The most distinctive residue of this site was a phenylalanine, set in a loop just ahead of the paired cysteines of the target, a thioredoxin from Bacillales. The binder was a 77-residue helical minibinder. All structures and binding outcomes described here were computed, and none came from an assay.

Target sequence: MSINIASIDNYQELVKEGFVIVDFYTDFCAPCKRFAKILDDVDFEMSFVNIVKVNATHYPELAERFDIKASPTVLFYKDNVIVEQHVGVIEMEPLKEKIASYIY

Starting binder sequence: NEAARAFLVILRLYSYHYPEAAIAYNIVDKYVEAGDVLEAYRRALEFFDKVPETEDNKEFVKAMKELLKKLIKEESQ

A model of the two together, with the target as the first chain:
Amino acid sequence: MSINIASIDNYQELVKEGFVIVDFYTDFCAPCKRFAKILDDVDFEMSFVNIVKVNATHYPELAERFDIKASPTVLFYKDNVIVEQHVGVIEMEPLKEKIASYIY
Amino acid sequence: NEAARAFLVILRLYSYHYPEAAIAYNIVDKYVEAGDVLEAYRRALEFFDKVPETEDNKEFVKAMKELLKKLIKEESQ
Repeated sequence: MSINIASIDNYQELVKEGFVIVDFYTDFCAPCKRFAKILDDVDFEMSFVNIVKVNATHYPELAERFDIKASPTVLFYKDNVIVEQHVGVIEMEPLKEKIASYIY
Repeated sequence: NEAARAFLVILRLYSYHYPEAAIAYNIVDKYVEAGDVLEAYRRALEFFDKVPETEDNKEFVKAMKELLKKLIKEESQ
């Protein structure tokens, strides 16, 4: 039900429970900006989804920890377990379908 | 060197969008592996000074030059 900004200190708390979408993004990334708008819409339409955003330019140690090599990269968590990784933008309708597959 | 590792991670991430970041990565990695972090940064800055700037890469190139100048200053202290 919210978009939370991650740091090295709060990342684990943000992803530990429920279904969480983690967006690893960088500065100077047009596809990242487009995906951020998609995530805003998901947050509005699907309030039960928690979204975590990680600026990998500011927190390269988090990107290294999860072997993130491209932006945007999306991690899907369910109950503290990464269940999927996707490189690149996920369009609104495929994203909604993917969320539904993990929730319903 | 933690700063150099962080910079290499940043360059790898940007390589997805900017081929010049991949070239810079190889420059930095080579000198860091040889133990010469300050030279790594200086060589990368020289490279970015020569990159042809386009509308697509100009903000990125400017940001990398600024970051490298900061890294050089911090490493020289």

In the starting model, that residue, Phe28, lay against Glu59 and Ala63 of the binder's fourth helix, and its backbone formed a hydrogen bond with binder Tyr18. The binder's first helix supplied the remaining contacts, from a salt bridge between Arg5 and target Glu64, through Leu13 and Tyr14, to hydrogen bonds between His17 and target Ser71.

## Variant 1: Ala22 to glutamate

In the model, glutamate in place of Ala22 appeared to improve binding. Neither side chain, on the second helix, touched the target steadily. Binder Ile10 and Tyr14 gained packing against target Thr57, so any benefit was presumably indirect. The mutation was carried forward.

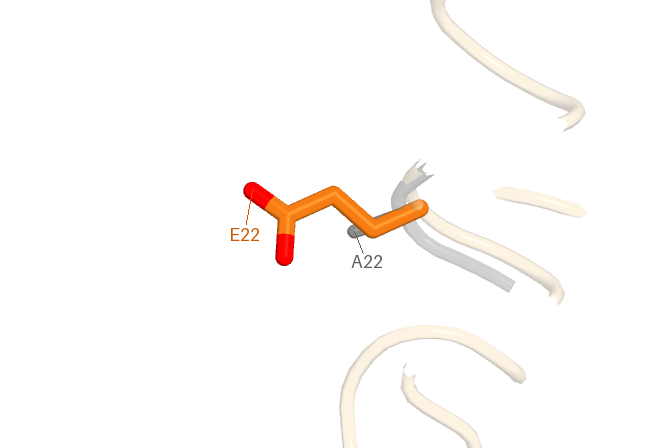
Glutamate in place of Ala22, with the old side chain gray and the new one orange; target residues, blue in these close-ups, are too distant to appear. These views use one predicted model apiece and draw its polar contacts as dashes; the discussion ignores those that don't recur across predictions.

## Variant 2: Ala63 to lysine

Lysine in place of binder Ala63 shifted predicted binding sharply for the worse. The alanine had rested against target Phe28, whereas the variant yielded no reliable complex. A long, positive side chain may have been unsuitable there, but no contacts were available to show why.

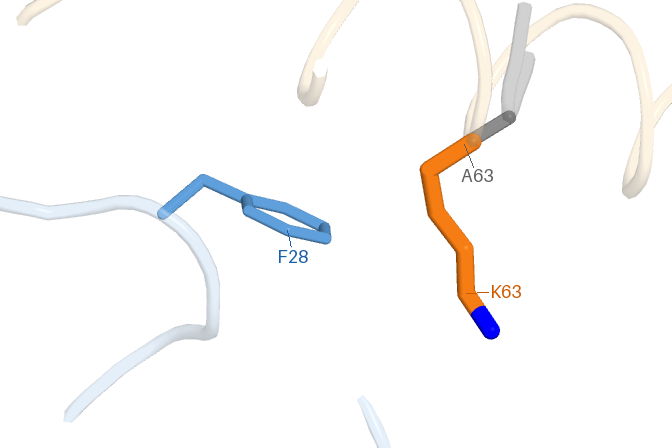
Lysine in place of binder Ala63, beside target Phe28.

## Variant 3: Leu13 to phenylalanine

With phenylalanine in place of Leu13, predicted binding fell steeply. The leucine had nestled among target Thr26, Ala56, Ile68, Lys69 and Ala70, and the variant could not be placed with confidence. The rigid ring was probably too bulky for this enclosed space.

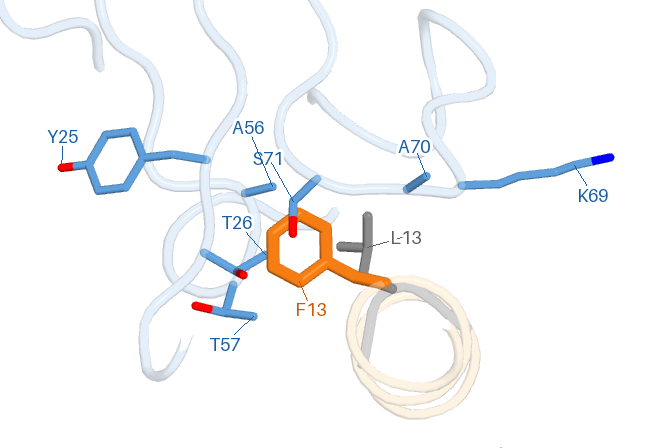
Phenylalanine in place of Leu13, overlaid on the earlier pose near target Thr26, Ala56, Lys69 and Ala70.

## Variant 4: Glu2 to lysine

For the binder carrying lysine in place of Glu2, computed association was favored over the best design so far. Neither residue made a lasting target contact, and binder Ile10 lost its packing on target Thr57. The contacts did not explain the gain, although reversing the charge may have eased repulsion from target Glu61 nearby. The mutation was retained.

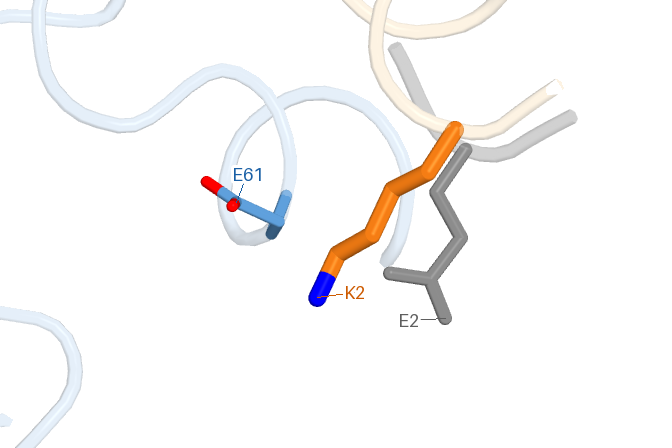
Lysine in place of Glu2, with target Glu61.

## Variant 5: Leu13 to glutamate

With glutamate in place of Leu13, the target was predicted to be bound far less well. No dependable pose replaced the leucine's fit against target Ala56, Ile68 and Ala70. Burying a carboxylate among largely nonpolar groups costs hydration, a likely reason for the loss.

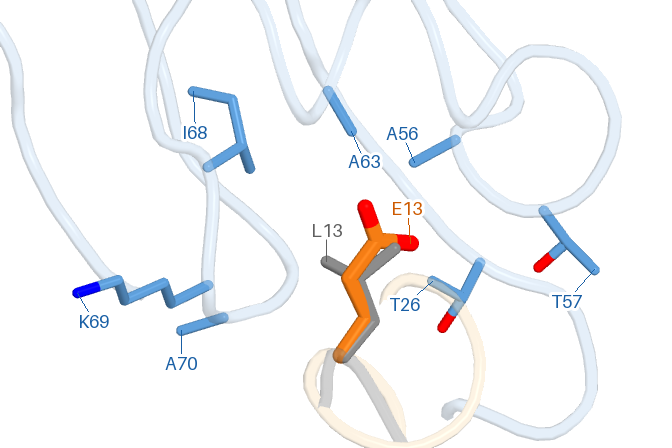
Glutamate in place of Leu13, overlaid on the earlier pose among target Thr26, Ala56, Ile68, Lys69 and Ala70.

## Variant 6: Tyr16 to arginine

Arginine in place of Tyr16 appeared to leave the modelled binder much worse at binding. The tyrosine had covered target Ala70, Ser71 and Val87, while arginine reached only Ala70. Binder His17 also lost its packing on target Cys29 and Pro31 and its hydrogen bond to the Ser71 backbone. The ring seemed both to cover a nonpolar patch and to steady its neighbor.

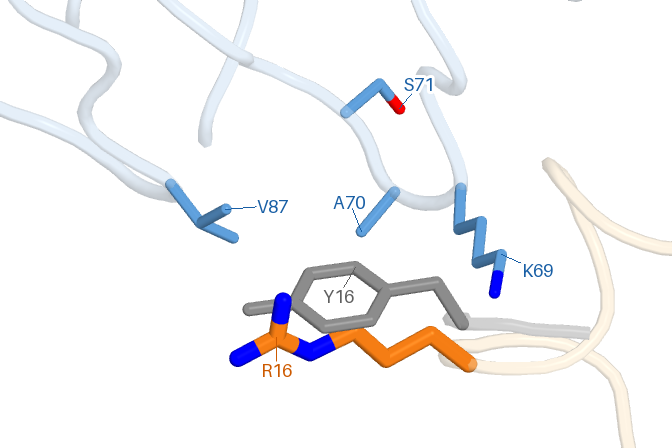
Arginine in place of Tyr16, with target Lys69, Ala70, Ser71 and Val87.

## Variant 7: Phe60 to aspartate

Aspartate in place of Phe60 moved predicted binding in a strongly unfavorable direction. In the best design so far, this fourth-helix phenylalanine lay against target Phe28; the variant gave no trustworthy pose. A short, charged side chain probably could not replace the aromatic contact, and may also have disturbed the binder's own packing.

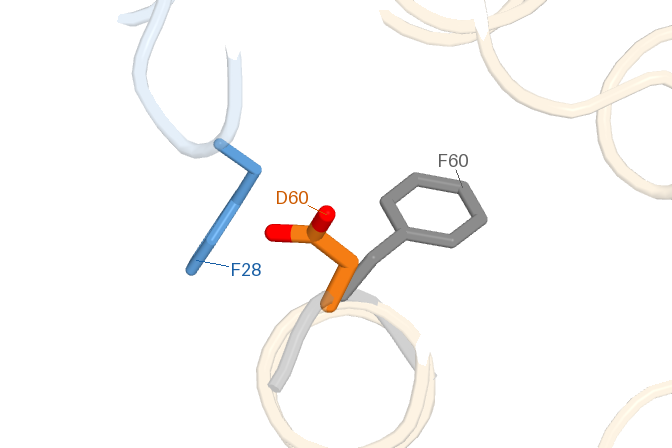
Aspartate in place of Phe60, overlaid on the earlier pose beside target Phe28.

## Variant 8: Ile10 to methionine

When methionine was put in place of Ile10, predicted binding went down. The contact moved from target Pro60 to Thr57, and binder Tyr14 lost both its packing on target Thr26 and its hydrogen bond to the Asp27 backbone. The compact, branched isoleucine may have seated the helix better than a flexible chain.

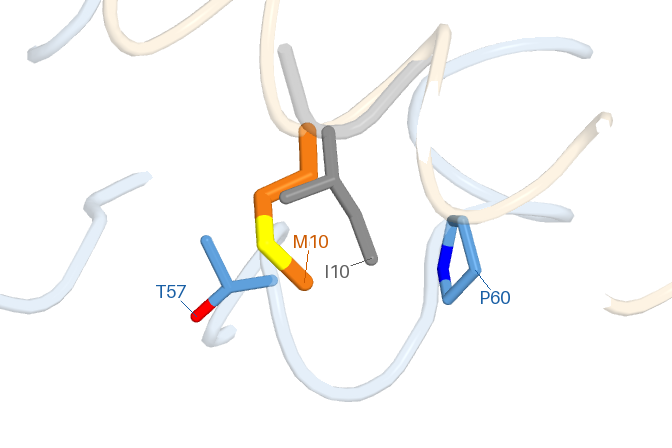
Methionine in place of Ile10, with target Thr57 and Pro60.

## Variant 9: Tyr18 to leucine

With leucine in place of Tyr18, modelled association was disfavored relative to the best design so far. This loop tyrosine had packed on target Phe28 and hydrogen-bonded to its backbone. Leucine, shorter and lacking a side-chain donor, did neither. The hydrogen bond from binder His17 to the target Ser71 side chain and the contact of binder Phe60 with Phe28 also disappeared.

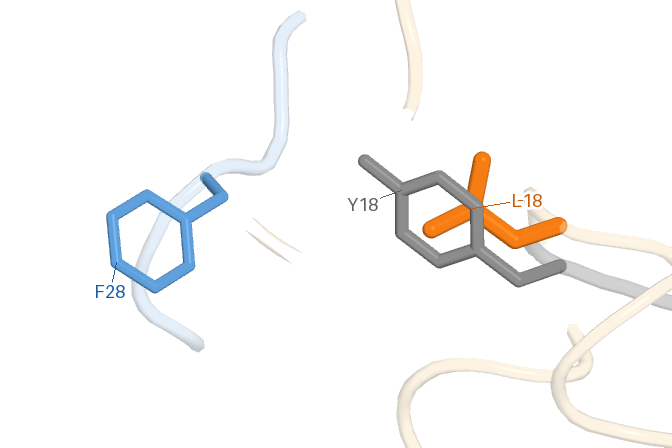
Leucine in place of Tyr18, with target Phe28.

## Variant 10: Tyr14 to leucine

A binder with leucine in place of Tyr14 was expected to hold the target far more weakly. The tyrosine had packed along target Thr26, Asp27, Phe28 and Thr57, hydrogen-bonding to Thr57 and the Asp27 backbone. Leucine touched only Phe28 and Cys29.

Elsewhere, new hydrogen bonds reached target Ser71 and Ala30, while binder Arg12, Leu13 and Tyr16 each lost a contact. This rearrangement apparently could not make up for the ring and its hydroxyl.

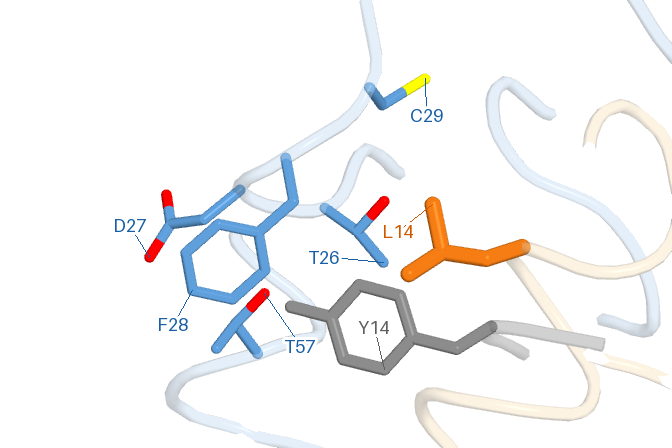
Leucine in place of Tyr14, with target Thr26, Asp27, Phe28, Cys29 and Thr57.

## Variant 11: Ala63 to glutamate

In the model, glutamate in place of binder Ala63 left binding about the same, and it was not adopted. Packing on target Phe28 persisted and binder Ile10 regained target Thr57, although Tyr14 lost its hydrogen bonds and its contact with target Thr26. Since glutamate fitted, size alone seemed unlikely to explain the earlier result with lysine.

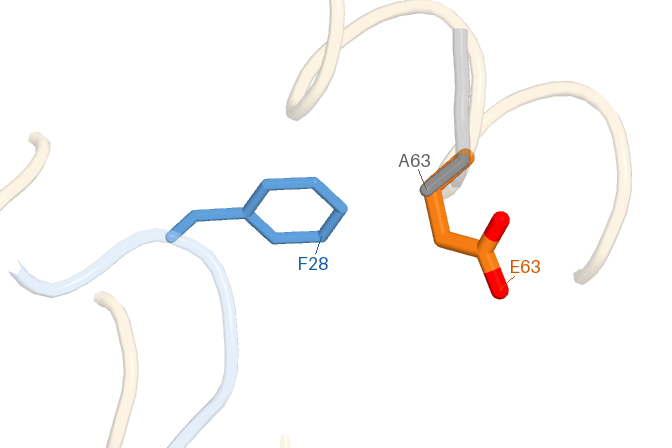
Glutamate in place of binder Ala63, beside target Phe28.

## Variant 12: Leu13 to asparagine

Asparagine in place of Leu13 shifted computed binding steeply downward. The leucine's packing around target Ile68 and Ala70 again gave way to an uncertain pose. Asparagine is neutral and close to leucine in size, which suggested that polarity alone was enough to upset this pocket.

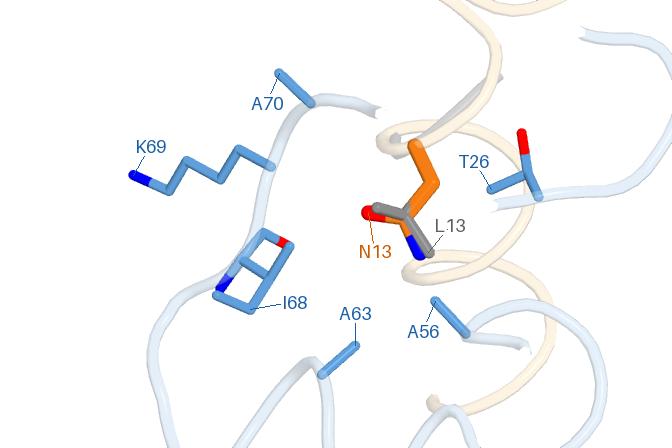
Asparagine in place of Leu13, overlaid on the earlier pose among target Thr26, Ala56, Ile68, Lys69 and Ala70.

## Variant 13: Leu13 to isoleucine

With isoleucine in place of Leu13, predicted binding rose. Isoleucine kept target Ile68, Lys69 and Ala70 but gave up Thr26 and Ala56, and binder Tyr16 lost target Ser71. The pocket appeared to prefer a medium-sized aliphatic residue, though the contacts did not explain isoleucine's advantage over leucine. The mutation was carried forward.

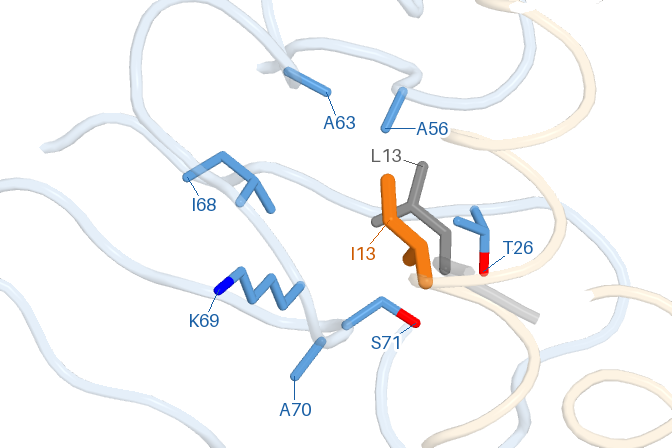
Isoleucine in place of Leu13, with target Thr26, Ala56, Ile68, Lys69, Ala70 and Ser71.

## Variant 14: Tyr18 to lysine

For the binder with lysine in place of Tyr18, predicted association was on par with the best design so far. Lysine preserved both the packing on target Phe28 and the backbone hydrogen bond, suggesting that reach and a donor mattered more than a ring. Binder Ile10 picked up target Thr57, while His17 lost target Cys29 and Pro31. Tyrosine was kept.

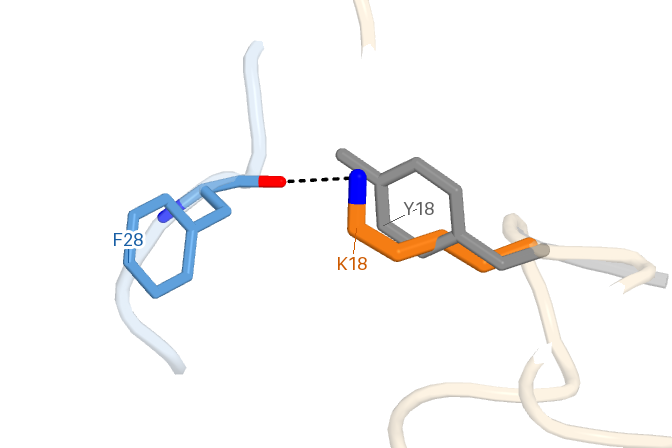
Lysine in place of Tyr18, with target Phe28.

## Variant 15: Ala6 to tyrosine

With tyrosine in place of Ala6, the target was predicted to be bound better. Alanine had touched only target Pro60, whereas tyrosine extended to Glu61 as well. Aromatic rings pack well on proline, and the broader contact plausibly outweighed the loss of binder Tyr14's hydrogen bond to the target Asp27 backbone. The mutation was retained.

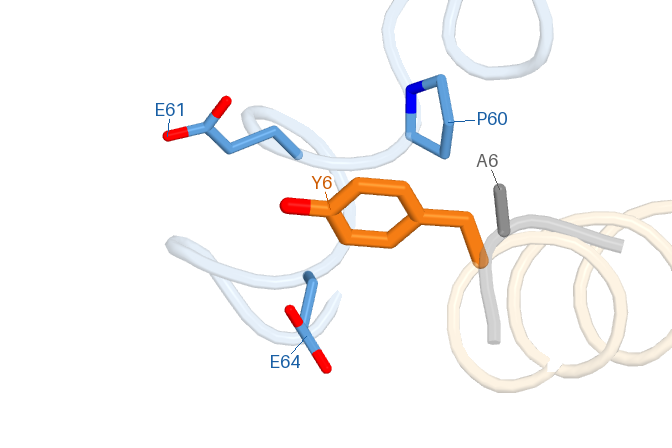
Tyrosine in place of Ala6, with target Pro60, Glu61 and Glu64.

## Variant 16: Tyr6 to lysine

Lysine in place of the new Tyr6 appeared to weaken modelled binding. It kept target Pro60 but lost Glu61, forming no salt bridge with the nearby glutamates. Binder Tyr14 recovered its hydrogen bond to target Asp27, yet this did not compensate. Surface coverage seemed more useful here than positive charge.

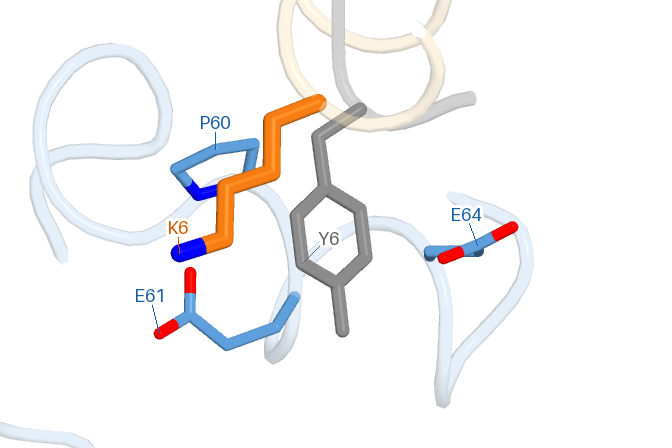
Lysine in place of Tyr6, with target Pro60, Glu61 and Glu64.

## Variant 17: Tyr18 to methionine

Methionine in place of Tyr18 shifted predicted binding unfavorably. It only grazed target Phe28 and lost the backbone hydrogen bond, although binder Ile13 gained contact with target Ser71 and Tyr14 with Asp27. Like leucine, methionine lacks the donor that tyrosine and lysine share, which probably accounted for the decline.

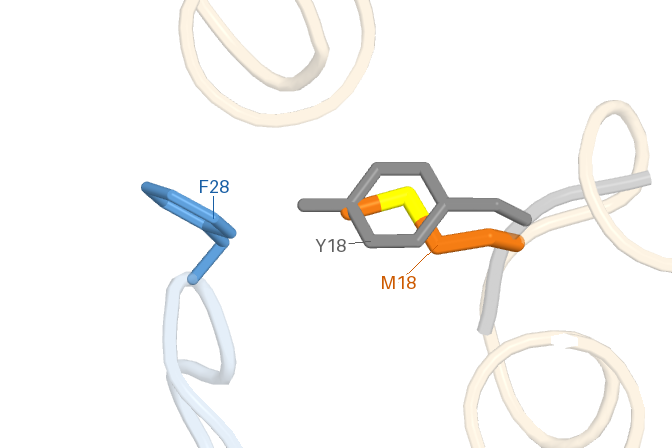
Methionine in place of Tyr18, with target Phe28.

## The final design

The best design overall was variant 15, which combined Lys2, Tyr6, Ile13 and Glu22. It was predicted to bind far better than the starting binder, with a confidently modelled interface.

Final binder sequence: NKAARYFLVILRIYSYHYPEAEIAYNIVDKYVEAGDVLEAYRRALEFFDKVPETEDNKEFVKAMKELLKKLIKEESQ

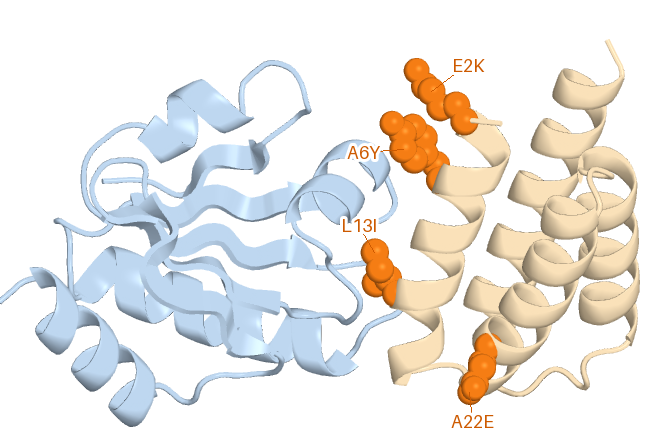
The final complex, with the target pale blue, the binder pale orange and the side chains that differ from the start as orange spheres.

## What the target wanted from a binder

Along the binder's first helix, the predictions favored a medium-sized aliphatic residue at position 13, best of all isoleucine, against target Ile68, Lys69 and Ala70. They favored tyrosine at 14 against target Thr26, Phe28 and Thr57, at 16 over Ala70 and Val87, and at 6 over Pro60 and Glu61. Isoleucine was preferred to methionine at 10. Binder Arg5 and His17 held polar contacts with target Glu64 and Ser71 in the final model, but neither was mutated.

Around target Phe28, the predictions favored phenylalanine at binder position 60, alanine or glutamate at 63, and a long hydrogen-bond donor, tyrosine or lysine, at 18. Outside the direct contacts, Lys2 and Glu22 each helped for less certain reasons.

The largest predicted penalties came from aromatic, charged or polar residues at 13, leucine at 14, arginine at 16, aspartate at 60 and lysine at 63. Leucine or methionine at 18 and lysine at 6 carried smaller costs and were also best avoided.